Reading a Nanobody Interface One Mutation at a Time

The surface in question is a compact patch of a small bacterial protein, built from strands, helices and the loops between them. Much of it is alanine and glycine, which leave little for a binder to grip. A phenylalanine offers a broad greasy face, threonines line one loop, and several arginines add positive charge. The protein is the Ada DNA repair metal-binding domain-containing protein from Alphaproteobacteria; domains of this family typically hold a zinc ion through cysteines. The binder is a nanobody, a single antibody domain that reaches its target mainly through its CDR loops.

Every structure and every binding effect described here is computed; nothing was measured in a laboratory.

Target sequence: MLPEADELYASLALRDGRFDGLAFVCVATTGIFCKMTCPARTPLRRNAAFRTTAAECRAAGFRACKRCRPV

Starting design: EVQLVESGGGLVQPGGSLRLSCAASGFTFSDYAMSWVRQAPGKGLEWVSYIGLKPDGTNYADSVKGRFTISRDNSKNTLYLQMNSLRAEDTASYYCARFSISTLGPDVWGQGTLVTVSS

Here is the predicted structure of the unmutated complex.
Amino acid sequence: MLPEADELYASLALRDGRFDGLAFVCVATTGIFCKMTCPARTPLRRNAAFRTTAAECRAAGFRACKRCRPV
Amino acid sequence: EVQLVESGGGLVQPGGSLRLSCAASGFTFSDYAMSWVRQAPGKGLEWVSYIGLKPDGTNYADSVKGRFTISRDNSKNTLYLQMNSLRAEDTASYYCARFSISTLGPDVWGQGTLVTVSS
Repeated sequence: MLPEADELYASLALRDGRFDGLAFVCVATTGIFCKMTCPARTPLRRNAAFRTTAAECRAAGFRACKRCRPV
Repeated sequence: EVQLVESGGGLVQPGGSLRLSCAASGFTFSDYAMSWVRQAPGKGLEWVSYIGLKPDGTNYADSVKGRFTISRDNSKNTLYLQMNSLRAEDTASYYCARFSISTLGPDVWGQGTLVTVSS
């Protein structure tokens, strides 16, 4: 079970790796999903959602980031 | 009142093209990602395409990739789906949907427009 989205966002913003492999971020502006450690620019909080599997992200219409290659 | 109204559906031969439009009202269109979702007769919902807040932030289901193009015109509050090389399998009601990032899915739907691909 993942913690609240605000905690996940803080971990993403820090790139601290706590949830790498356990969560993915879906970015509304670009339509990509990324590893929690992706080197790309951190999205605004309101444009980020978090899920535990790549399949959930793809089902919602997001594609894998070509930079961090979460799958 | 938040509304999405689709148009442009109809009967088309295999290999043909159609352009669907979705007129949005009652909300700030440019603040929302948008999706097209379809439902073939007697089947469940199938996600078709996504467009993010940035116009090049587009995604497609594998079944339509290379044949369908999603686009948006924020000045006209309109979402589009250009459908080329249509196949019988594309026969469905096509729904425009406003995407909610907080639920990671549609929160407002149109009434749908029927596309029938038949010889």

Residues are counted straight along each chain, not by an antibody numbering scheme. In the starting model, the binder's CDR2 lies along target residues Thr29, Gly31, Gly61 and Arg63, while its CDR3 covers Cys26, Ala28, Ala48, Ala49, Arg51, Ala60 and Phe62. Framework residue Trp47 rests on Gly61. The starting design is the first incumbent, and each variant is compared with the incumbent of its moment.

1. Problem: Consider Gly57Arg. Binder residue Gly57, in CDR2, sits near target Thr29 and Thr30 with only slight contact. Does the mutation raise, lower, or preserve predicted binding to the target?
Solution: It lowers predicted binding, by a large margin, and the starting design remains the incumbent. The model finds no trustworthy placement for Arg57, so there are no new contacts to read. A likely reason is bulk: glycine has no side chain, and arginine brings a long, charged one.

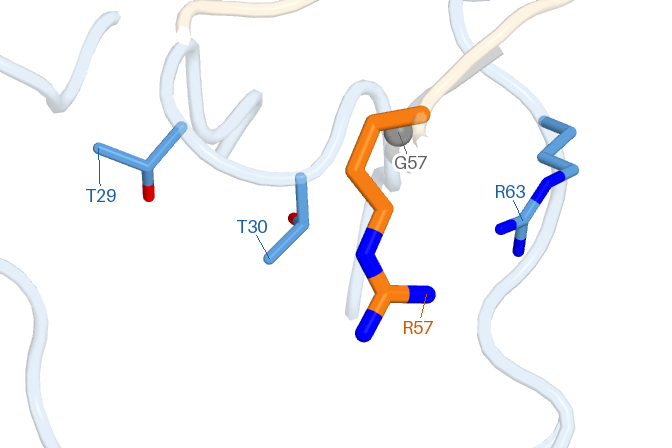
Gly57Arg near target residues Thr29, Thr30 and Arg63 (blue), with the old residue in gray and the new side chain in orange. These views use one predicted model apiece and draw its polar contacts as dashes; a bond that most other predictions lack is treated as absent in the text.

2. Problem: Binder Tyr50, in CDR2, hydrogen-bonds through its side chain to the backbone of target Ala28 and lies against Gly31 and Phe62. Does Tyr50His improve predicted binding, or is it a liability?
Solution: It's a liability, and a large one in the prediction. The incumbent stands. His50 has no reliable modelled position. Histidine is smaller and more polar than tyrosine, so it probably covers Phe62 less well.

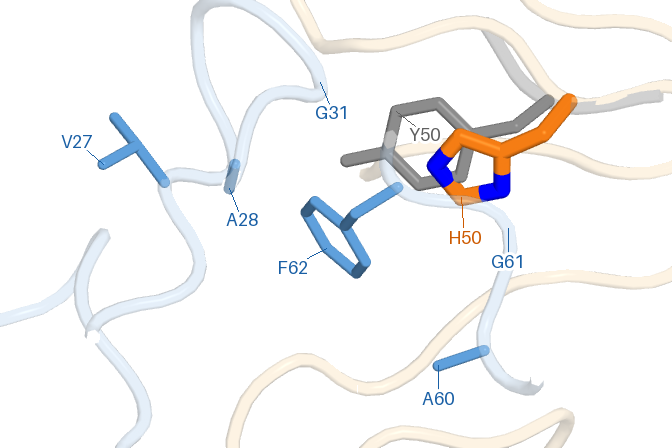
Tyr50His beside target residues Ala28, Gly31 and Phe62.

3. Problem: Gly57Arg/Asn59Asp changes two CDR2 residues. Gly57 makes only slight contact with target Thr29 and Thr30. Asn59 does more: its side chain hydrogen-bonds to the backbones of Gly31 and Gly61 and to Arg63, and it packs against Gly61 and Arg63. Would you keep this variant or drop it?
Solution: Drop it; predicted binding suffers badly, and the incumbent is unchanged. Neither new residue can be placed with confidence. Asp59 might have been expected to suit the positive Arg63, but Arg57 already carries a large predicted cost alone, so this pair says little about Asp59.

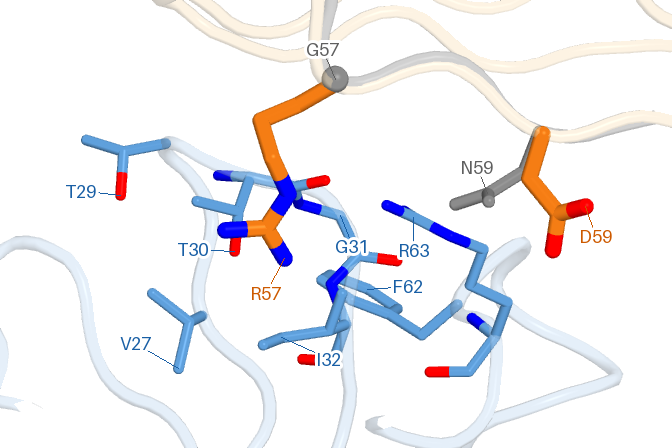
Gly57Arg/Asn59Asp, laid onto the earlier design's pose, near target residues Thr29, Thr30, Gly31 and Arg63.

4. Problem: Binder Phe99, in CDR3, packs against target Ala60 and Phe62. Could Phe99Gly give the binder a tighter predicted hold on the target?
Solution: No, a much looser hold is predicted, and the incumbent stays. The model cannot settle where Gly99 belongs. The mutation removes an entire aromatic side chain, which likely leaves Phe62 without a greasy partner here.

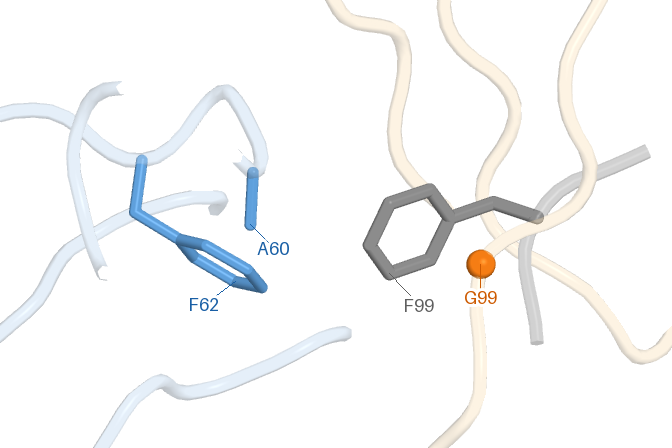
Phe99Gly facing target residues Ala60 and Phe62.

5. Problem: Tyr50Thr/Thr103Ala joins CDR2 to CDR3. Tyr50 bonds to the backbone of target Ala28 and covers Gly31 and Phe62. Thr103 uses its own backbone to hydrogen-bond to Arg51. Determine whether predicted binding rises after the change.
Solution: No, it falls steeply, and the incumbent is kept. Neither replacement has a dependable modelled position. Threonine lacks the aromatic ring that tyrosine lays on Phe62, a plausible source of trouble, but the two mutations arrive together and their shares can't be separated.

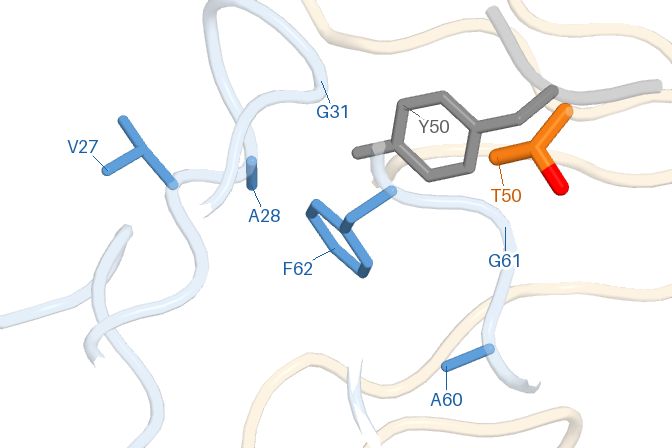
Tyr50Thr, one of this variant's two mutations, near target residues Ala28, Gly31 and Phe62.

6. Problem: Consider Phe99Tyr/Ile101Leu, both in CDR3. Phe99 rests on target Ala60 and Phe62; Ile101 packs against Ala28, Ala48 and Ala49. Does the pair raise, lower, or preserve predicted binding?
Solution: It lowers it, again by a large margin, so the incumbent holds. No believable pose emerges for either residue. Both swaps look mild on paper: one adds a hydroxyl, the other reshapes a greasy side chain. The contacts don't explain so large a drop, nor which mutation matters more.

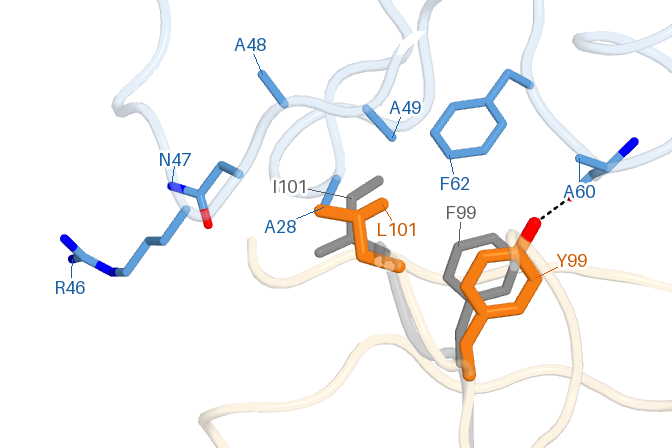
Phe99Tyr/Ile101Leu with target residues Ala28, Ala48, Ala49, Ala60 and Phe62.

7. Problem: Binder Lys54, in CDR2, pairs backbone to backbone with target Thr29; its long side chain adds no listed contact. Does Lys54Thr improve predicted binding, or is it a liability?
Solution: It improves predicted binding, and Thr54 joins the incumbent. The backbone pairing survives. The new side chain also hydrogen-bonds to the backbone of Thr29 and packs against that residue. A short polar side chain probably suits this close approach better than a long charged one.

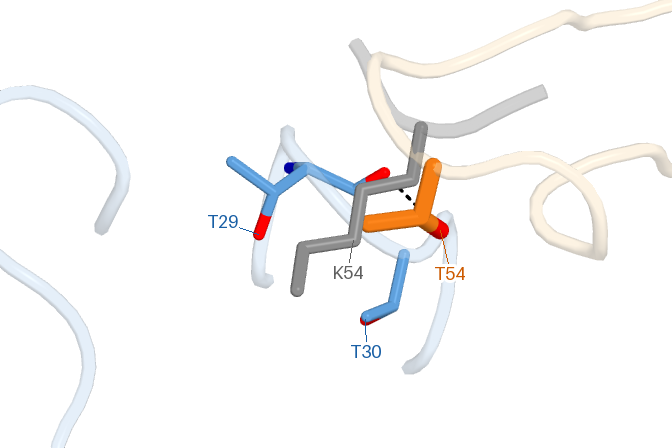
Lys54Thr beside target residues Thr29 and Thr30.

8. Problem: With Thr54 in place, binder Asn59 still hydrogen-bonds through its side chain to the backbones of target Gly31 and Gly61 and to Arg63, and packs on Arg63. Would you keep the Asn59Thr variant or drop it?
Solution: Drop it; a large loss of binding is predicted, and the Thr54 design remains the incumbent. Thr59 has no clear modelled position. Threonine is polar too, but it carries a single hydroxyl in place of asparagine's amide, and probably can't satisfy as many partners.

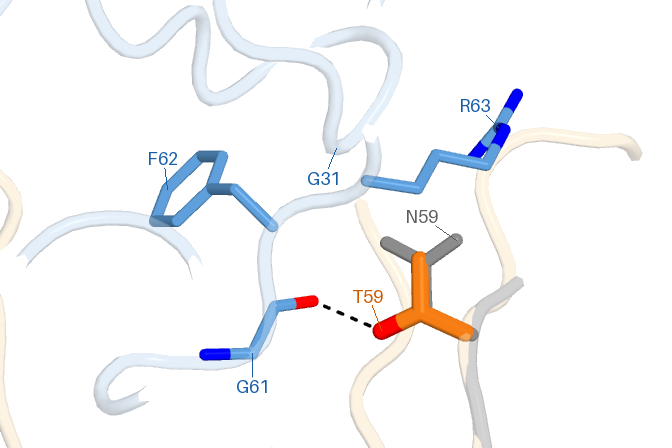
Asn59Thr near target residues Gly31, Gly61 and Arg63.

9. Problem: Tyr50Asp/Leu104Phe pairs a CDR2 change with one in CDR3. Tyr50 bonds to the backbone of target Ala28 and covers Gly31, Gly61 and Phe62. Leu104 packs against Cys26, Arg51, Ala60 and Phe62. Could the pair give a tighter predicted hold?
Solution: No, a far looser hold is predicted, and the incumbent is unchanged. The model offers no secure position for either residue. Aspartate puts a small charged group where an aromatic ring covered Phe62, a likely problem, though this variant alone can't clear or blame Phe104.

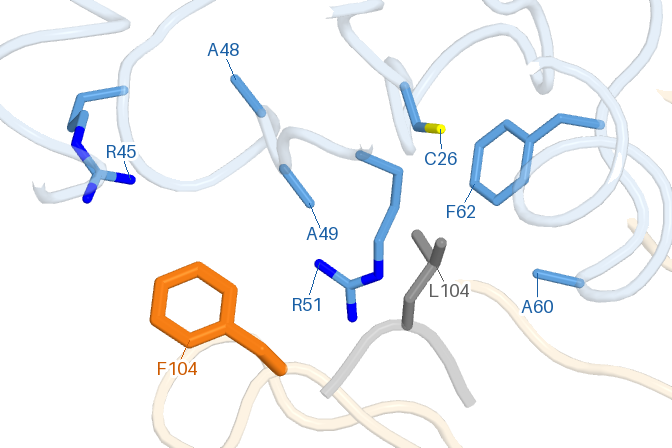
Leu104Phe, one of this variant's two mutations, laid onto the earlier design's pose near target residues Cys26, Arg51, Ala60 and Phe62.

10. Problem: Thr58Glu/Leu104Phe changes CDR2 and CDR3. Thr58 only grazes target Arg63, while Leu104 packs on Cys26, Arg51, Ala60 and Phe62. Determine whether predicted binding rises.
Solution: Yes, it rises, and the incumbent now carries Thr54, Glu58 and Phe104. Phe104 keeps all of leucine's contacts and adds Ala49, as a larger aromatic side chain plausibly would. Glu58 still only grazes Arg63. Their opposite charges could help, but the pair doesn't show how the gain is shared. It does make Asp50 the likelier culprit in the previous variant.

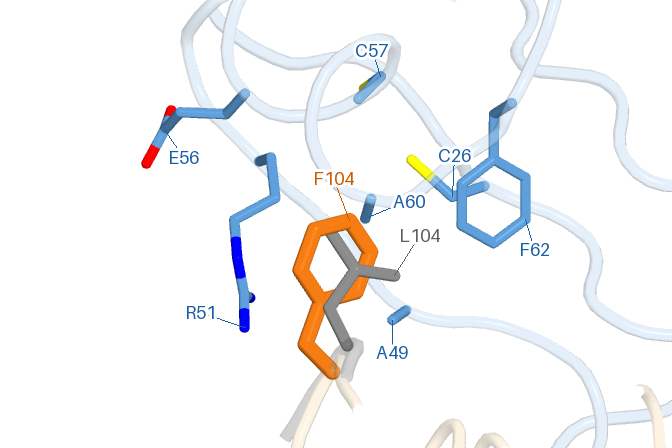
Leu104Phe, one of this variant's two mutations, with target residues Cys26, Ala49, Arg51, Ala60 and Phe62.

11. Problem: Consider Phe99Asn. In the incumbent, binder Phe99 packs on target Phe62. Does the mutation raise, lower, or preserve predicted binding?
Solution: It lowers it sharply, and the incumbent stays. Asn99 can't be positioned with any assurance. Asparagine is smaller and polar, so it is probably a poor match for the greasy face of Phe62.

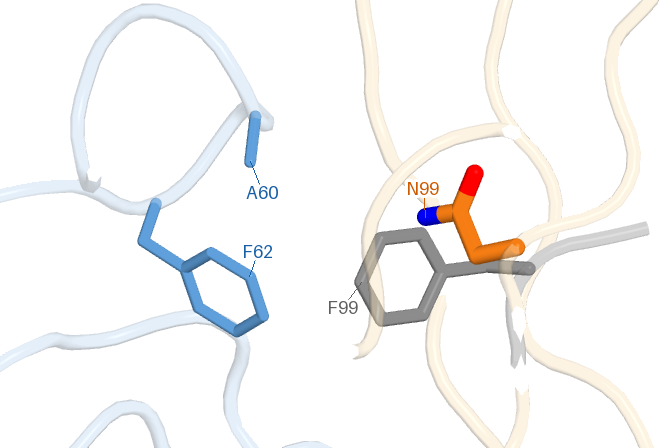
Phe99Asn facing target residues Ala60 and Phe62.

12. Problem: In Thr54Ile/Phe104Tyr, binder Thr54 pairs with target Thr29 through its backbone, bonds to that residue's backbone through its side chain, and packs on Thr29 and Thr30. Phe104 covers Cys26, Ala49, Arg51, Ala60 and Phe62. Does the pair improve predicted binding, or is it a liability?
Solution: It's a liability, with a large predicted loss, and the incumbent holds. Both new residues lack a convincing pose. Isoleucine has no polar group to replace threonine's side-chain hydrogen bond, which may contribute, but the effect of Tyr104 can't be separated from it.

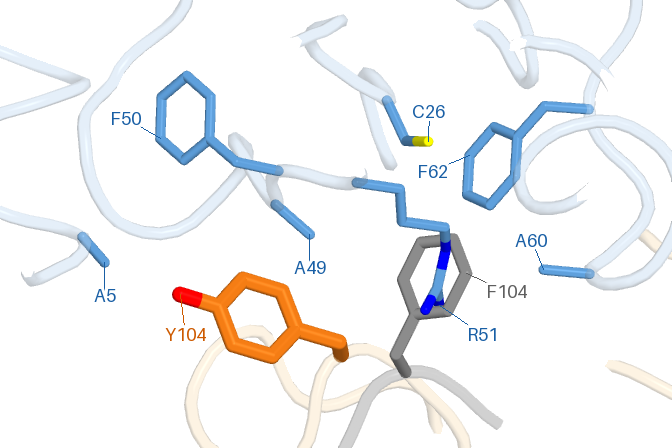
Phe104Tyr, one of this variant's two mutations, near target residues Cys26, Ala49, Arg51, Ala60 and Phe62.

13. Problem: Leu53Ile/Phe104Leu touches both loops. Binder Leu53, in CDR2, pairs backbone to backbone with target Thr29 and packs on it. Phe104 covers Cys26, Ala49, Arg51, Ala60 and Phe62. Would you keep this variant or drop it?
Solution: Drop it; predicted binding suffers greatly, and the incumbent remains. Here the new contacts can be read. Ile53 retains both of leucine's interactions, Leu104 gives up Ala49, and neighboring Thr54 no longer packs on Thr29. These losses look too modest to account fully for the drop.

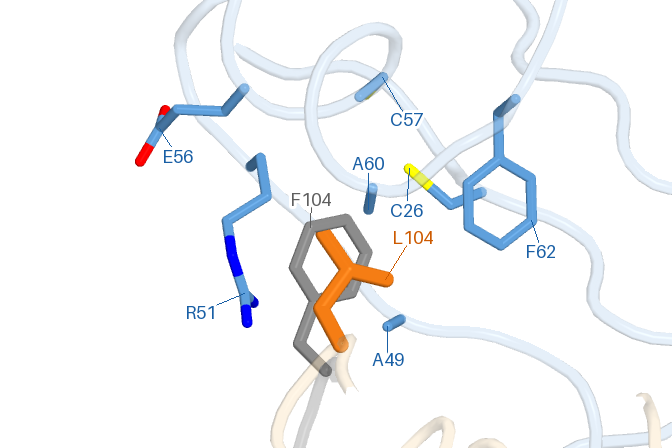
Phe104Leu, one of this variant's two mutations, with target residues Cys26, Ala49, Arg51, Ala60 and Phe62.

14. Problem: Now take Phe104Leu by itself, with binder Phe104 still resting on target Cys26, Ala49, Arg51, Ala60 and Phe62. Could it give a tighter predicted hold?
Solution: No, a looser hold is predicted. The loss is plain but smaller than that of the preceding pair, which suggests that Ile53 adds a cost of its own. The incumbent keeps Phe104. Leu104 loses only the Ala49 contact, and its smaller, non-aromatic side chain likely covers the patch less fully.

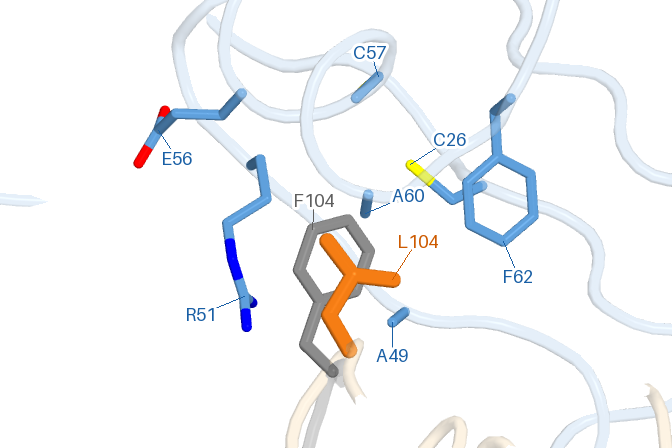
Phe104Leu near target residues Cys26, Ala49, Arg51, Ala60 and Phe62.

15. Problem: Tyr50Val/Asp56Asn alters two CDR2 residues. Tyr50 bonds to the backbone of target Ala28 and covers Gly31, Gly61 and Phe62. Asp56 hydrogen-bonds to Arg63 through its own backbone. Determine whether predicted binding rises.
Solution: No, it falls heavily, and the incumbent is retained. The model gives no firm position for either residue. Valine is greasy but small, and it can't make tyrosine's side-chain hydrogen bond, a probable weakness. The part played by Asn56 is open in this pair.

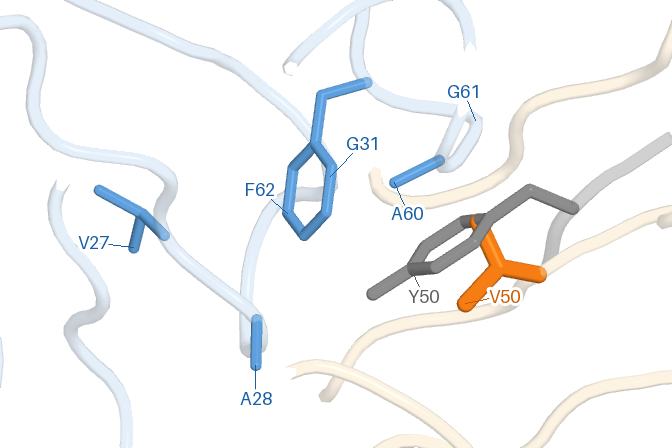
Tyr50Val, one of this variant's two mutations, beside target residues Ala28, Gly31, Gly61 and Phe62.

16. Problem: Consider Asp56Asn alone. Binder Asp56 reaches target Arg63 through a backbone hydrogen bond. Does the mutation raise, lower, or preserve predicted binding?
Solution: It preserves it; the predicted difference is negligible, and the incumbent keeps Asp56. Asn56 makes the same backbone bond, so the side chain's charge seems to matter little here. That points to Val50 as the main liability in the variant before.

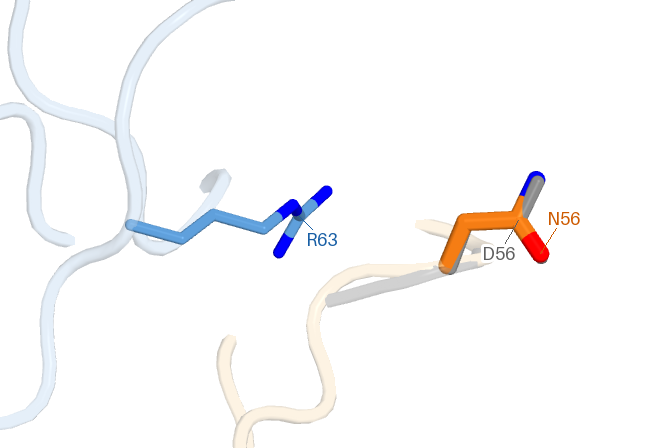
Asp56Asn beside target residue Arg63.

17. Problem: Binder Ile101, in CDR3, packs against target Ala28, Asn47, Ala48 and Ala49. Does Ile101Pro improve predicted binding, or is it a liability?
Solution: It's a liability, with a large predicted loss, and the incumbent is unchanged. Pro101 has no trustworthy placement. Proline's rigid ring restricts the backbone, which may prevent the loop from holding its shape.

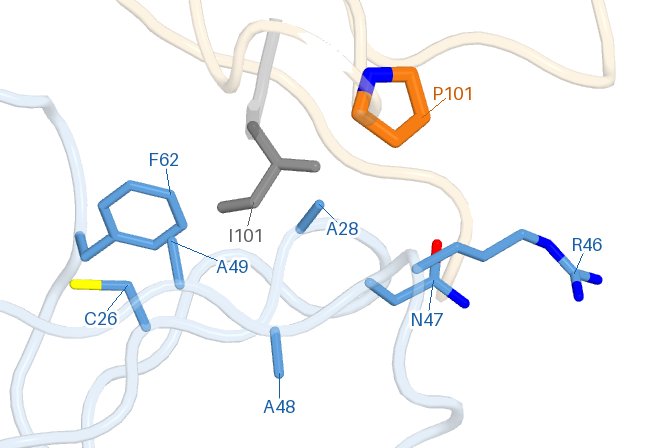
Ile101Pro with target residues Ala28, Asn47, Ala48 and Ala49.

The overall best design is therefore the starting nanobody with Lys54Thr/Thr58Glu/Leu104Phe. It is predicted to bind far better than the start, and its modelled interface carries moderate confidence.

Final design: EVQLVESGGGLVQPGGSLRLSCAASGFTFSDYAMSWVRQAPGKGLEWVSYIGLTPDGENYADSVKGRFTISRDNSKNTLYLQMNSLRAEDTASYYCARFSISTFGPDVWGQGTLVTVSS

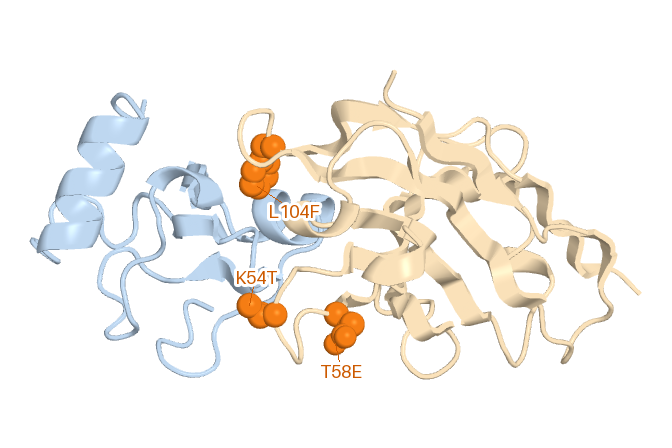
The whole final complex, with the target in pale blue, the binder in pale orange, and the side chains that differ from the start as orange spheres.

What does this target want from a binder? The predictions favor broad, greasy side chains over Phe62 and its neighbors. At position 50 they favor tyrosine, which combines an aromatic ring with a hydrogen bond to Ala28; histidine fails alone, and threonine, aspartate and valine fail in pairs. At 99 they favor phenylalanine over glycine or asparagine, with tyrosine tested only alongside Leu101. At 104 phenylalanine is predicted to beat leucine, while tyrosine remains unresolved. Ile101 suits the alanine-rich patch; proline there is best avoided, and leucine is untested alone.

Along Thr29, the predictions favor a short polar side chain at 54 that can hydrogen-bond, and leucine at 53, though isoleucine was tried only with Leu104. Asn59 deserves protection: threonine is predicted to cost a great deal, and aspartate was never separated from Arg57. Gly57 is best left small. Position 56 tolerates aspartate or asparagine, since its contact comes from the backbone. Glu58 belongs to the best design, but its own contribution is unproven, as is the effect of Ala103. Above all, the predictions warn against trading an aromatic side chain at the center of this interface for something small or polar.